# Reading a nanobody interface, one side chain at a time

How does a binder grip a surface where charged and oily groups lie side by side? Burying a charge costs it contact with water, while covering a hydrophobic patch takes a close fit. This site on an Lrp/AsnC family transcriptional regulator from a Candidatus Woesearchaeota archaeon poses both problems, mixing acids, lysines and hydrophobic residues across helices and loops.

Target sequence: MLTEKEEILLKHLRLDSRKSLAKISKETNIPVSTLFDLLKRLENKVINKHTSLMDFSKIGYGLKMIFAITTKDKNTMKEFLIKNPSVNTVSSSINNCDFHVECIFKDMKEMSVFKESLEELELTNLEETFIVDELKKEGINI

Starting nanobody (VHH): QVQLVESGGGLVQVGGSLRLSCVVSGSVTALLKMGWYRQAPGKRREMVADITLSGSINYAGSVKGRFTISRDNAKKTSYLQMNNVKPEDTGVYYCRLLDFLPYWGQGTQVTVSS

Co-folded model of the target and the binder:
Amino acid sequence: MLTEKEEILLKHLRLDSRKSLAKISKETNIPVSTLFDLLKRLENKVINKHTSLMDFSKIGYGLKMIFAITTKDKNTMKEFLIKNPSVNTVSSSINNCDFHVECIFKDMKEMSVFKESLEELELTNLEETFIVDELKKEGINI
Amino acid sequence: QVQLVESGGGLVQVGGSLRLSCVVSGSVTALLKMGWYRQAPGKRREMVADITLSGSINYAGSVKGRFTISRDNAKKTSYLQMNNVKPEDTGVYYCRLLDFLPYWGQGTQVTVSS
């Protein structure tokens, strides 16, 4: 359960996580010391981590793909996907596939190596989607 | 550096049994799949058996029912129990590990004599 002040702080940070607590204090009339304490509580509560959103194509990672994976060996596949450095996001799912996986590769060779490993891990179905453009990311505010 | 060391090869009579072992040493992450391949003289290397981290097993049709693969994750070891061996089982047996990249052992000779 979020307090009103916690919710206000999160709304500001979801728009710009580099916004200073001093600037938030001025805009909200909540003291800086209170915002600092609230932030520390949120970091132990609902904030999983602080990180930056990146345009990976600008640093040489120009190939983004979504895979829908079905396998007879979910536990081995899960271990592979969680630990694989090309996997940006993996979700377990039901109905259509076992795992929904976002990968970011430098090139087709890296992607080919990744797919070869999938084929060794009891793969029963693989659906591949090449992502042309990422139109919106991390766009939910509360 | 990852190293795979096979042991247990040698001479065995037709219809006999032999147990191969492969110990993995070095820095490994997950031991995703361990397996055994073999190569007879003049032939291509072929898969014999493999076993995934969670225990999914595959056998070549020519060995199914006669060979059993197992693994001990704590010891980083795979075993190939070869029963009722035939002359066509003769060859060099290679241990293989998939740990994001494939790794191969040096091979151990198995010779089936009548």

All structures and outcomes here are computed predictions, and none has been checked by experiment. Residues are numbered sequentially along each chain, without an antibody numbering scheme. Each mutant is compared with its parent, the best design so far.

## CDR1 and the base of CDR3

What happens when the binder's Thr29, in CDR1, changes to Tyr?

Result: Predicted binding is far weaker. Thr29 rests against the target's Lys83, and with tyrosine the nanobody cannot be placed reliably. The ring may be too bulky for this spot. Thr29 stays.

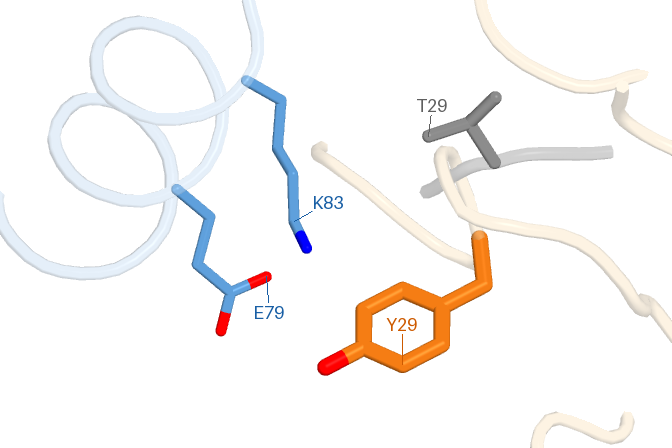
Thr29 to Tyr, with the old side chain in gray, the new one in orange, and the target's Glu79 and Lys83 in blue. The close-ups each come from a single predicted structure, whose polar contacts are dashed; only those that persist from model to model count as bonds in the text.

What does Arg96 to Leu do in CDR3?

Result: The modelled interface deteriorates sharply. Arg96 forms a salt bridge with the target's Glu120, which leucine cannot replace, and the mutant has no dependable binding geometry. The charge pair probably helps anchor the binder, and arginine is kept.

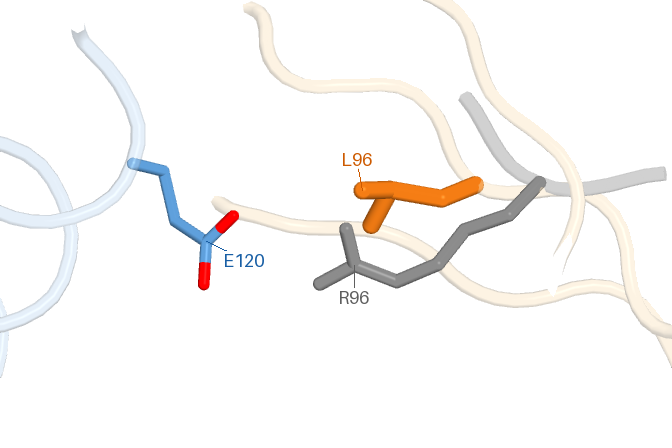
Arg96 to Leu beside the target's Glu120.

## Along CDR2

How does Ser56 to Asn fare?

Result: Predicted binding is about the same. Like serine, asparagine hydrogen-bonds to the target's Asp73, and it also lies against that residue. The added contact brings no clear benefit, so the parent is unchanged.

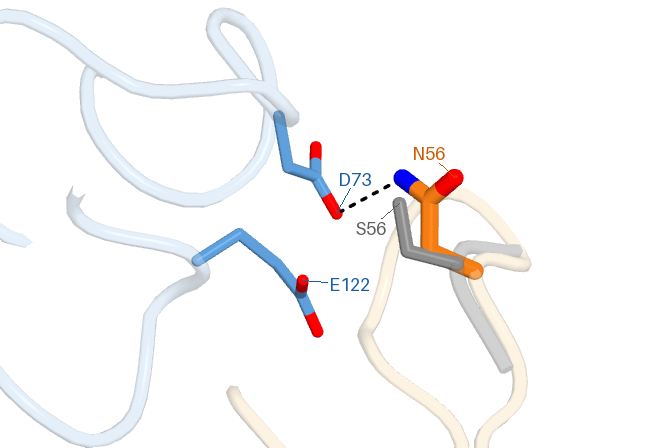
Ser56 to Asn near the target's Asp73 and Glu122.

And Leu53 to Tyr, in the same loop?

Result: The mutant is roughly level with its parent by the score. Leucine touches Glu79 on a target helix, while tyrosine reaches both Glu79 and Thr76. The position seems to accept a ring without rewarding it, and Leu53 remains.

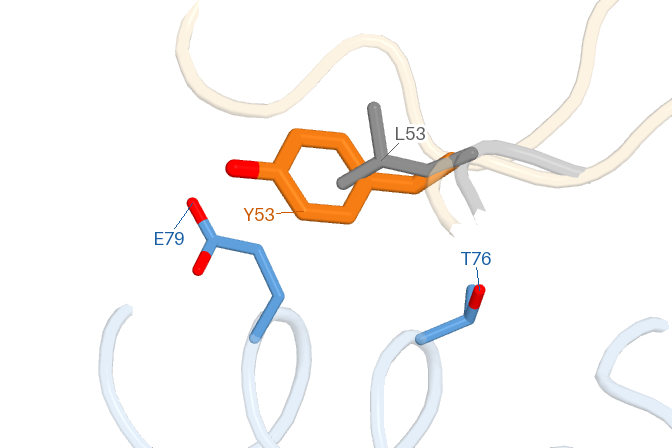
Leu53 to Tyr with the target's Thr76 and Glu79.

## CDR3 and the target's Phe80

What follows from changing the binder's Phe100 to Val?

Result: The mutant is far inferior by the score. The parent's ring lies against the target's Phe80, Lys83 and Asn84, whereas the valine mutant yields no trustworthy complex. Valine is also hydrophobic, but is probably too short to span these residues. Phe100 is retained.

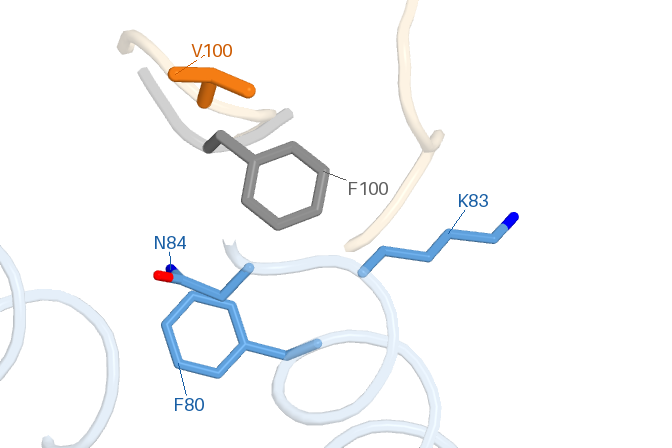
Phe100 to Val, overlaid on the parent's pose, with the target's Phe80, Lys83 and Asn84.

## CDR2 and the target's Asp73, Thr76 and Glu122

What is the effect of Thr52 to Ile in the binder?

Result: Predicted binding is weaker. Thr52 hydrogen-bonds to the target's Asp73 and Thr76 and nestles against the latter. Isoleucine keeps the branch near the backbone but lacks the hydroxyl, and the binder's placement becomes uncertain. Its shape may offer too little to repay the lost bonds. The change is dropped.

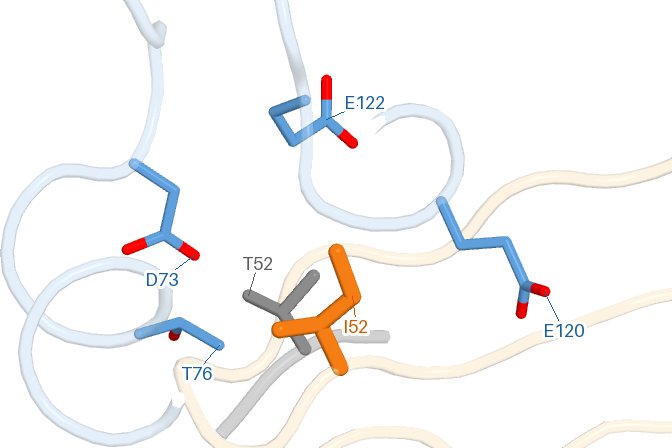
Thr52 to Ile among the target's Asp73, Thr76, Glu120 and Glu122.

What about Thr52 to Glu?

Result: The modelled interface deteriorates severely, and no convincing arrangement emerges. A hydroxyl that bonds to the target's Asp73 gives way to a negative charge, likely repelled by that aspartate and the nearby glutamates. The parent stands.

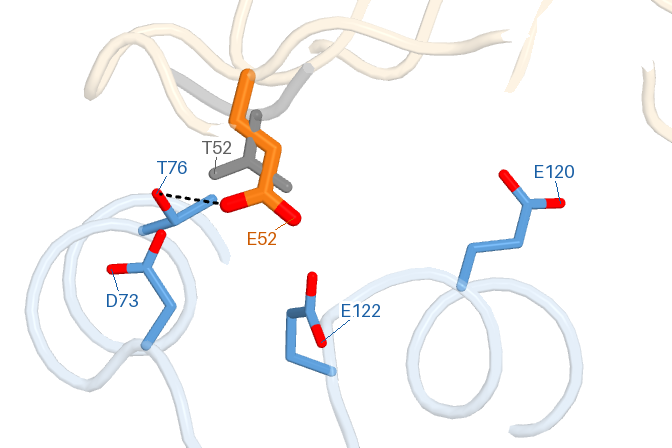
Thr52 to Glu with the target's Asp73, Thr76, Glu120 and Glu122.

How does the design respond to Asn58 to Ala, farther along CDR2?

Result: Predicted binding is much weaker. The Asn58 amide hydrogen-bonds to the target's Glu122. Alanine's methyl group cannot do so, and the docking becomes unreliable, suggesting that this bond helps position the loop. Asn58 stays.

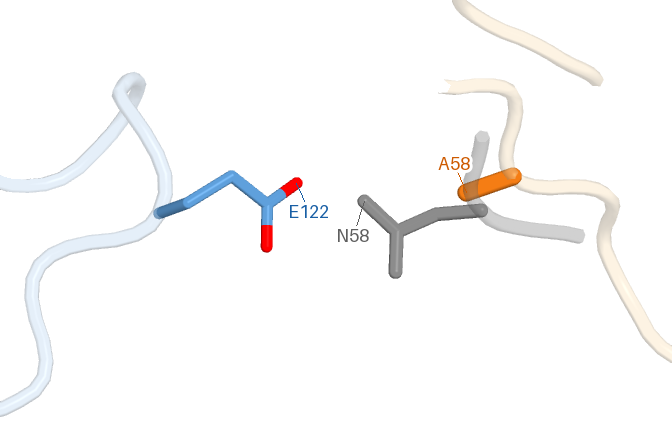
Asn58 to Ala opposite the target's Glu122.

Where does Thr52 to Asn lead?

Result: This mutant is far inferior by the score and is set aside. Asparagine can form hydrogen bonds, yet no reliable complex shows it taking over threonine's bonds to the target's Asp73 and Thr76. Polarity alone appears insufficient, perhaps because the amide has a different reach and geometry.

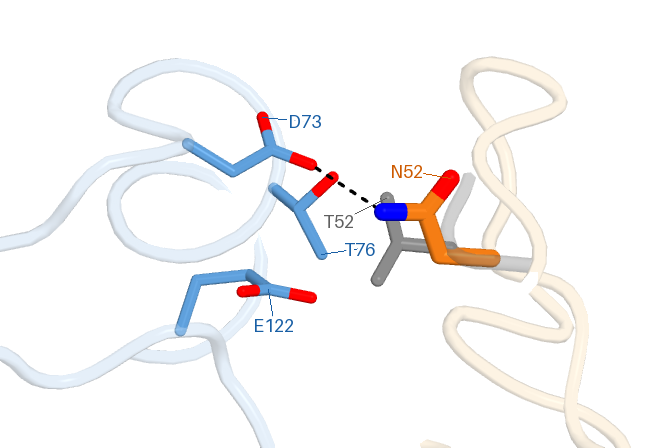
Thr52 to Asn near the target's Asp73, Thr76 and Glu122.

## CDR3 and the target's Leu121

What comes of changing the binder's Leu98 to Asn?

Result: The modelled interface deteriorates greatly. Leu98 sits against the target's Glu120 and Leu121, but with asparagine the binding mode is unresolved. The two side chains are similar in size, so the loss of hydrophobic surface is a plausible cause. The change is not adopted.

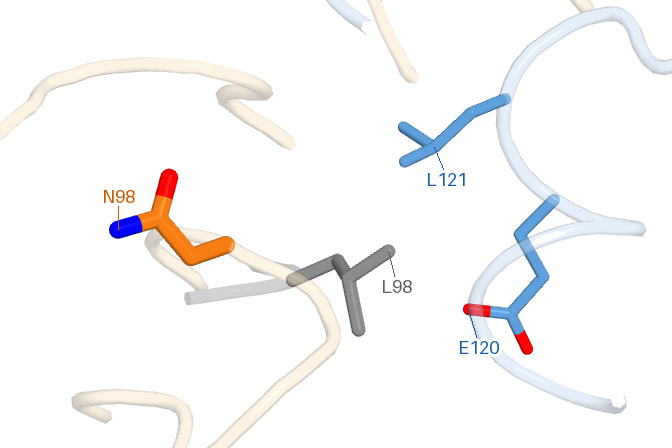
Leu98 to Asn beside the target's Glu120 and Leu121.

## CDR2 and the target's acidic loops

What does the binder's Ser54 to Ala do?

Result: Predicted binding is far weaker. Ser54 hydrogen-bonds to the target's Asp73 and Thr76, with a further backbone bond to Thr76. Removing just the hydroxyl leaves no well-defined complex, which suggests that its bonds matter considerably. Ser54 is kept.

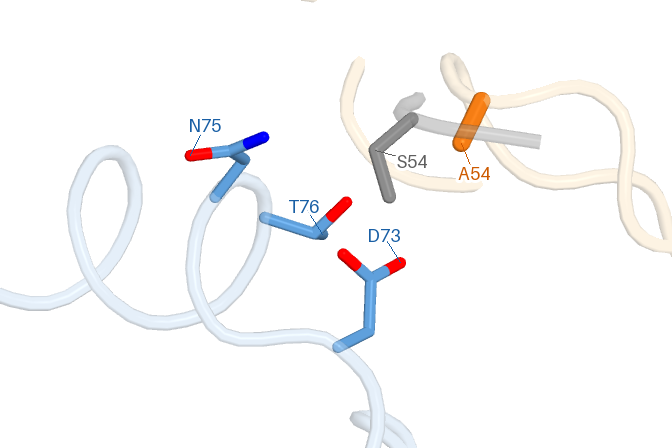
Ser54 to Ala with the target's Asp73, Asn75 and Thr76.

How does Ser56 to Leu compare with the parent?

Result: The modelled interface improves. Serine's hydrogen bond to the target's Asp73 is gone, but leucine lies against Lys72, Asp73 and Glu122. Charged residues have hydrocarbon segments too, and covering these may be worth more than the bond that serine or asparagine makes here. The Leu56 mutant becomes the parent.

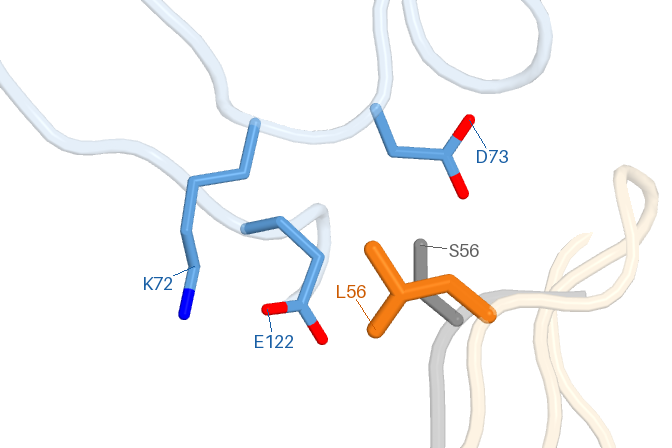
Ser56 to Leu among the target's Lys72, Asp73 and Glu122.

With Leu56 in place, what happens on changing Thr52 to Leu?

Result: Predicted binding is stronger. Leucine gives up threonine's hydrogen bonds but touches the target's Asp73 and Thr76 and extends to Leu121 and Glu122. Elsewhere, the binder's Phe100 gains contact with the target's Pro85, while its Ser54 loses a side-chain bond to Thr76 and its Leu56 loses contact with Asp73.

Broader packing, especially against the target's Leu121, may repay the lost bonds. Leucine branches farther from the backbone than isoleucine, which could explain their different outcomes, although isoleucine was tried only alongside Ser56. The parent now carries Leu52 and Leu56.

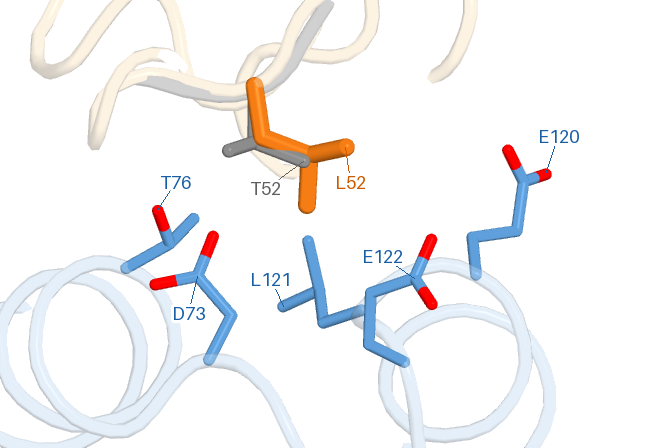
Thr52 to Leu with the target's Asp73, Thr76, Glu120, Leu121 and Glu122.

## CDR1 and the target's Glu79

What is the outcome of Ala30 to Lys in the binder?

Result: The mutant is far inferior by the score. Alanine only grazes the target's Glu79, and lysine forms a salt bridge with it. However, the binder's Leu32 loses contact with Glu79, its Leu53 loses contact with Thr76, and its Phe100 loses a backbone hydrogen bond to Ser117. Accommodating lysine seems to disturb all three binding loops at a cost the bridge cannot cover. Ala30 stays.

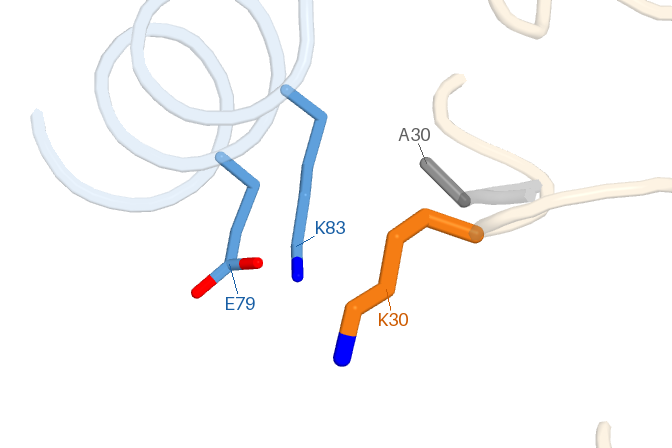
Ala30 to Lys near the target's Glu79 and Lys83.

## Around the target's Glu120 and Leu121

How does Leu52 to Asp fare in CDR2?

Result: Predicted binding is much weaker. Leucine contacts the target's Asp73, Thr76, Leu121 and Glu122, while the aspartate mutant cannot be docked with confidence. It probably both sacrifices hydrophobic packing and, like glutamate, brings a negative charge among acids. Leu52 remains.

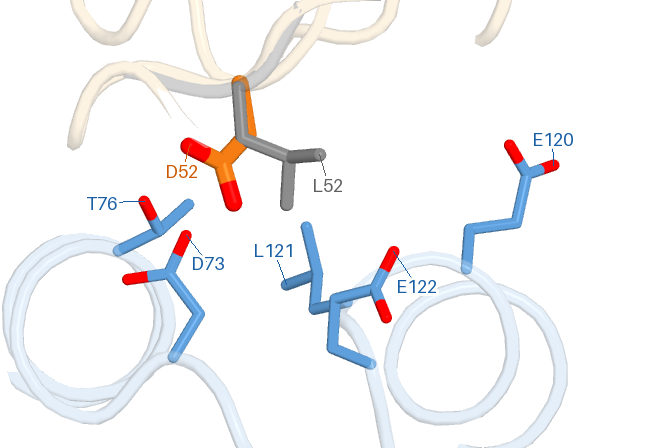
Leu52 to Asp, overlaid on the parent's pose, with the target's Asp73, Thr76, Glu120, Leu121 and Glu122.

What does Leu98 to Trp do in CDR3?

Result: The mutant is superior by the score. Tryptophan keeps leucine's contacts with the target's Glu120 and Leu121 and adds Phe80 and Ser117. The binder's Leu56 regains contact with Asp73, while its Phe100 loses the Pro85 contact and the backbone bond to Ser117. Taken with the asparagine result, this suggests that the position rewards a broad, largely nonpolar surface. Trp98 is carried forward.

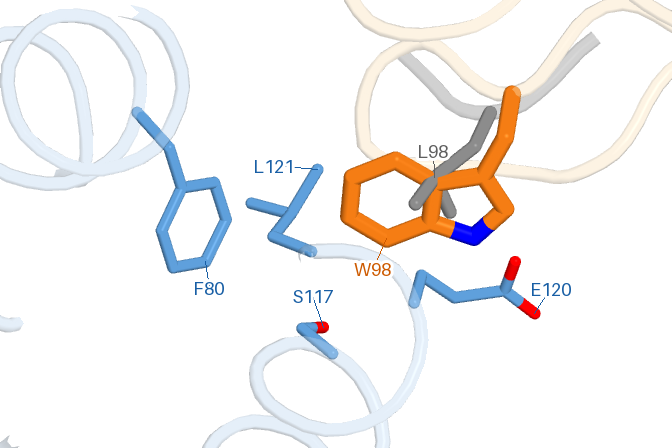
Leu98 to Trp with the target's Phe80, Ser117, Glu120 and Leu121.

## The whole interface

The best design combines Thr52 to Leu, Ser56 to Leu and Leu98 to Trp. Its predicted binding is far stronger than that of the starting nanobody, and its interface is modelled with confidence.

Final sequence: QVQLVESGGGLVQVGGSLRLSCVVSGSVTALLKMGWYRQAPGKRREMVADILLSGLINYAGSVKGRFTISRDNAKKTSYLQMNNVKPEDTGVYYCRLWDFLPYWGQGTQVTVSS

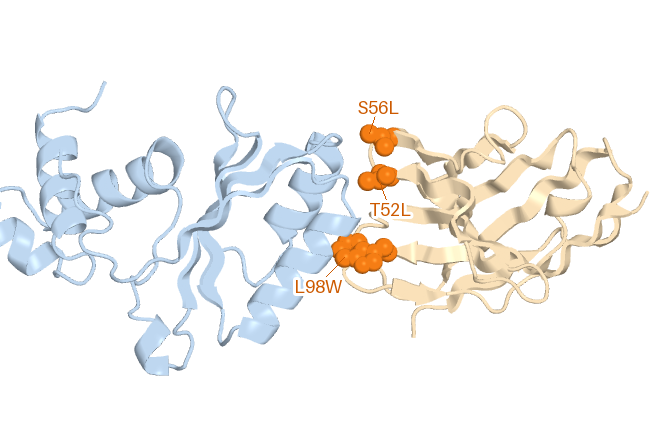
The final complex, with the target in pale blue, the binder in pale orange, and the changed side chains Leu52, Leu56 and Trp98 as orange spheres.

The predictions favor a binder that pairs specific polar anchors with well-fitted hydrophobic side chains. The anchors are Arg96 for the target's Glu120, Asn58 for its Glu122, and Ser54 for its Asp73 and Thr76. The binder's Lys33 also pairs with Glu120, and its Leu32 covers Thr76, Glu79 and Phe80, though neither is tested by a change.

For packing, the predictions favor large aromatics in CDR3, Trp98 and Phe100, around the target's Phe80. In CDR2 they favor leucine at 52 and 56, even at the price of hydrogen bonds, while position 53 accepts leucine or tyrosine.

They disfavor acids at binder position 52, as well as isoleucine or asparagine there, at least alongside Ser56. They also argue against stripping the polar anchors, putting a small polar residue at 98, shrinking the side chain at 100, or enlarging CDR1 with Tyr29 or Lys30, even when doing so adds a salt bridge.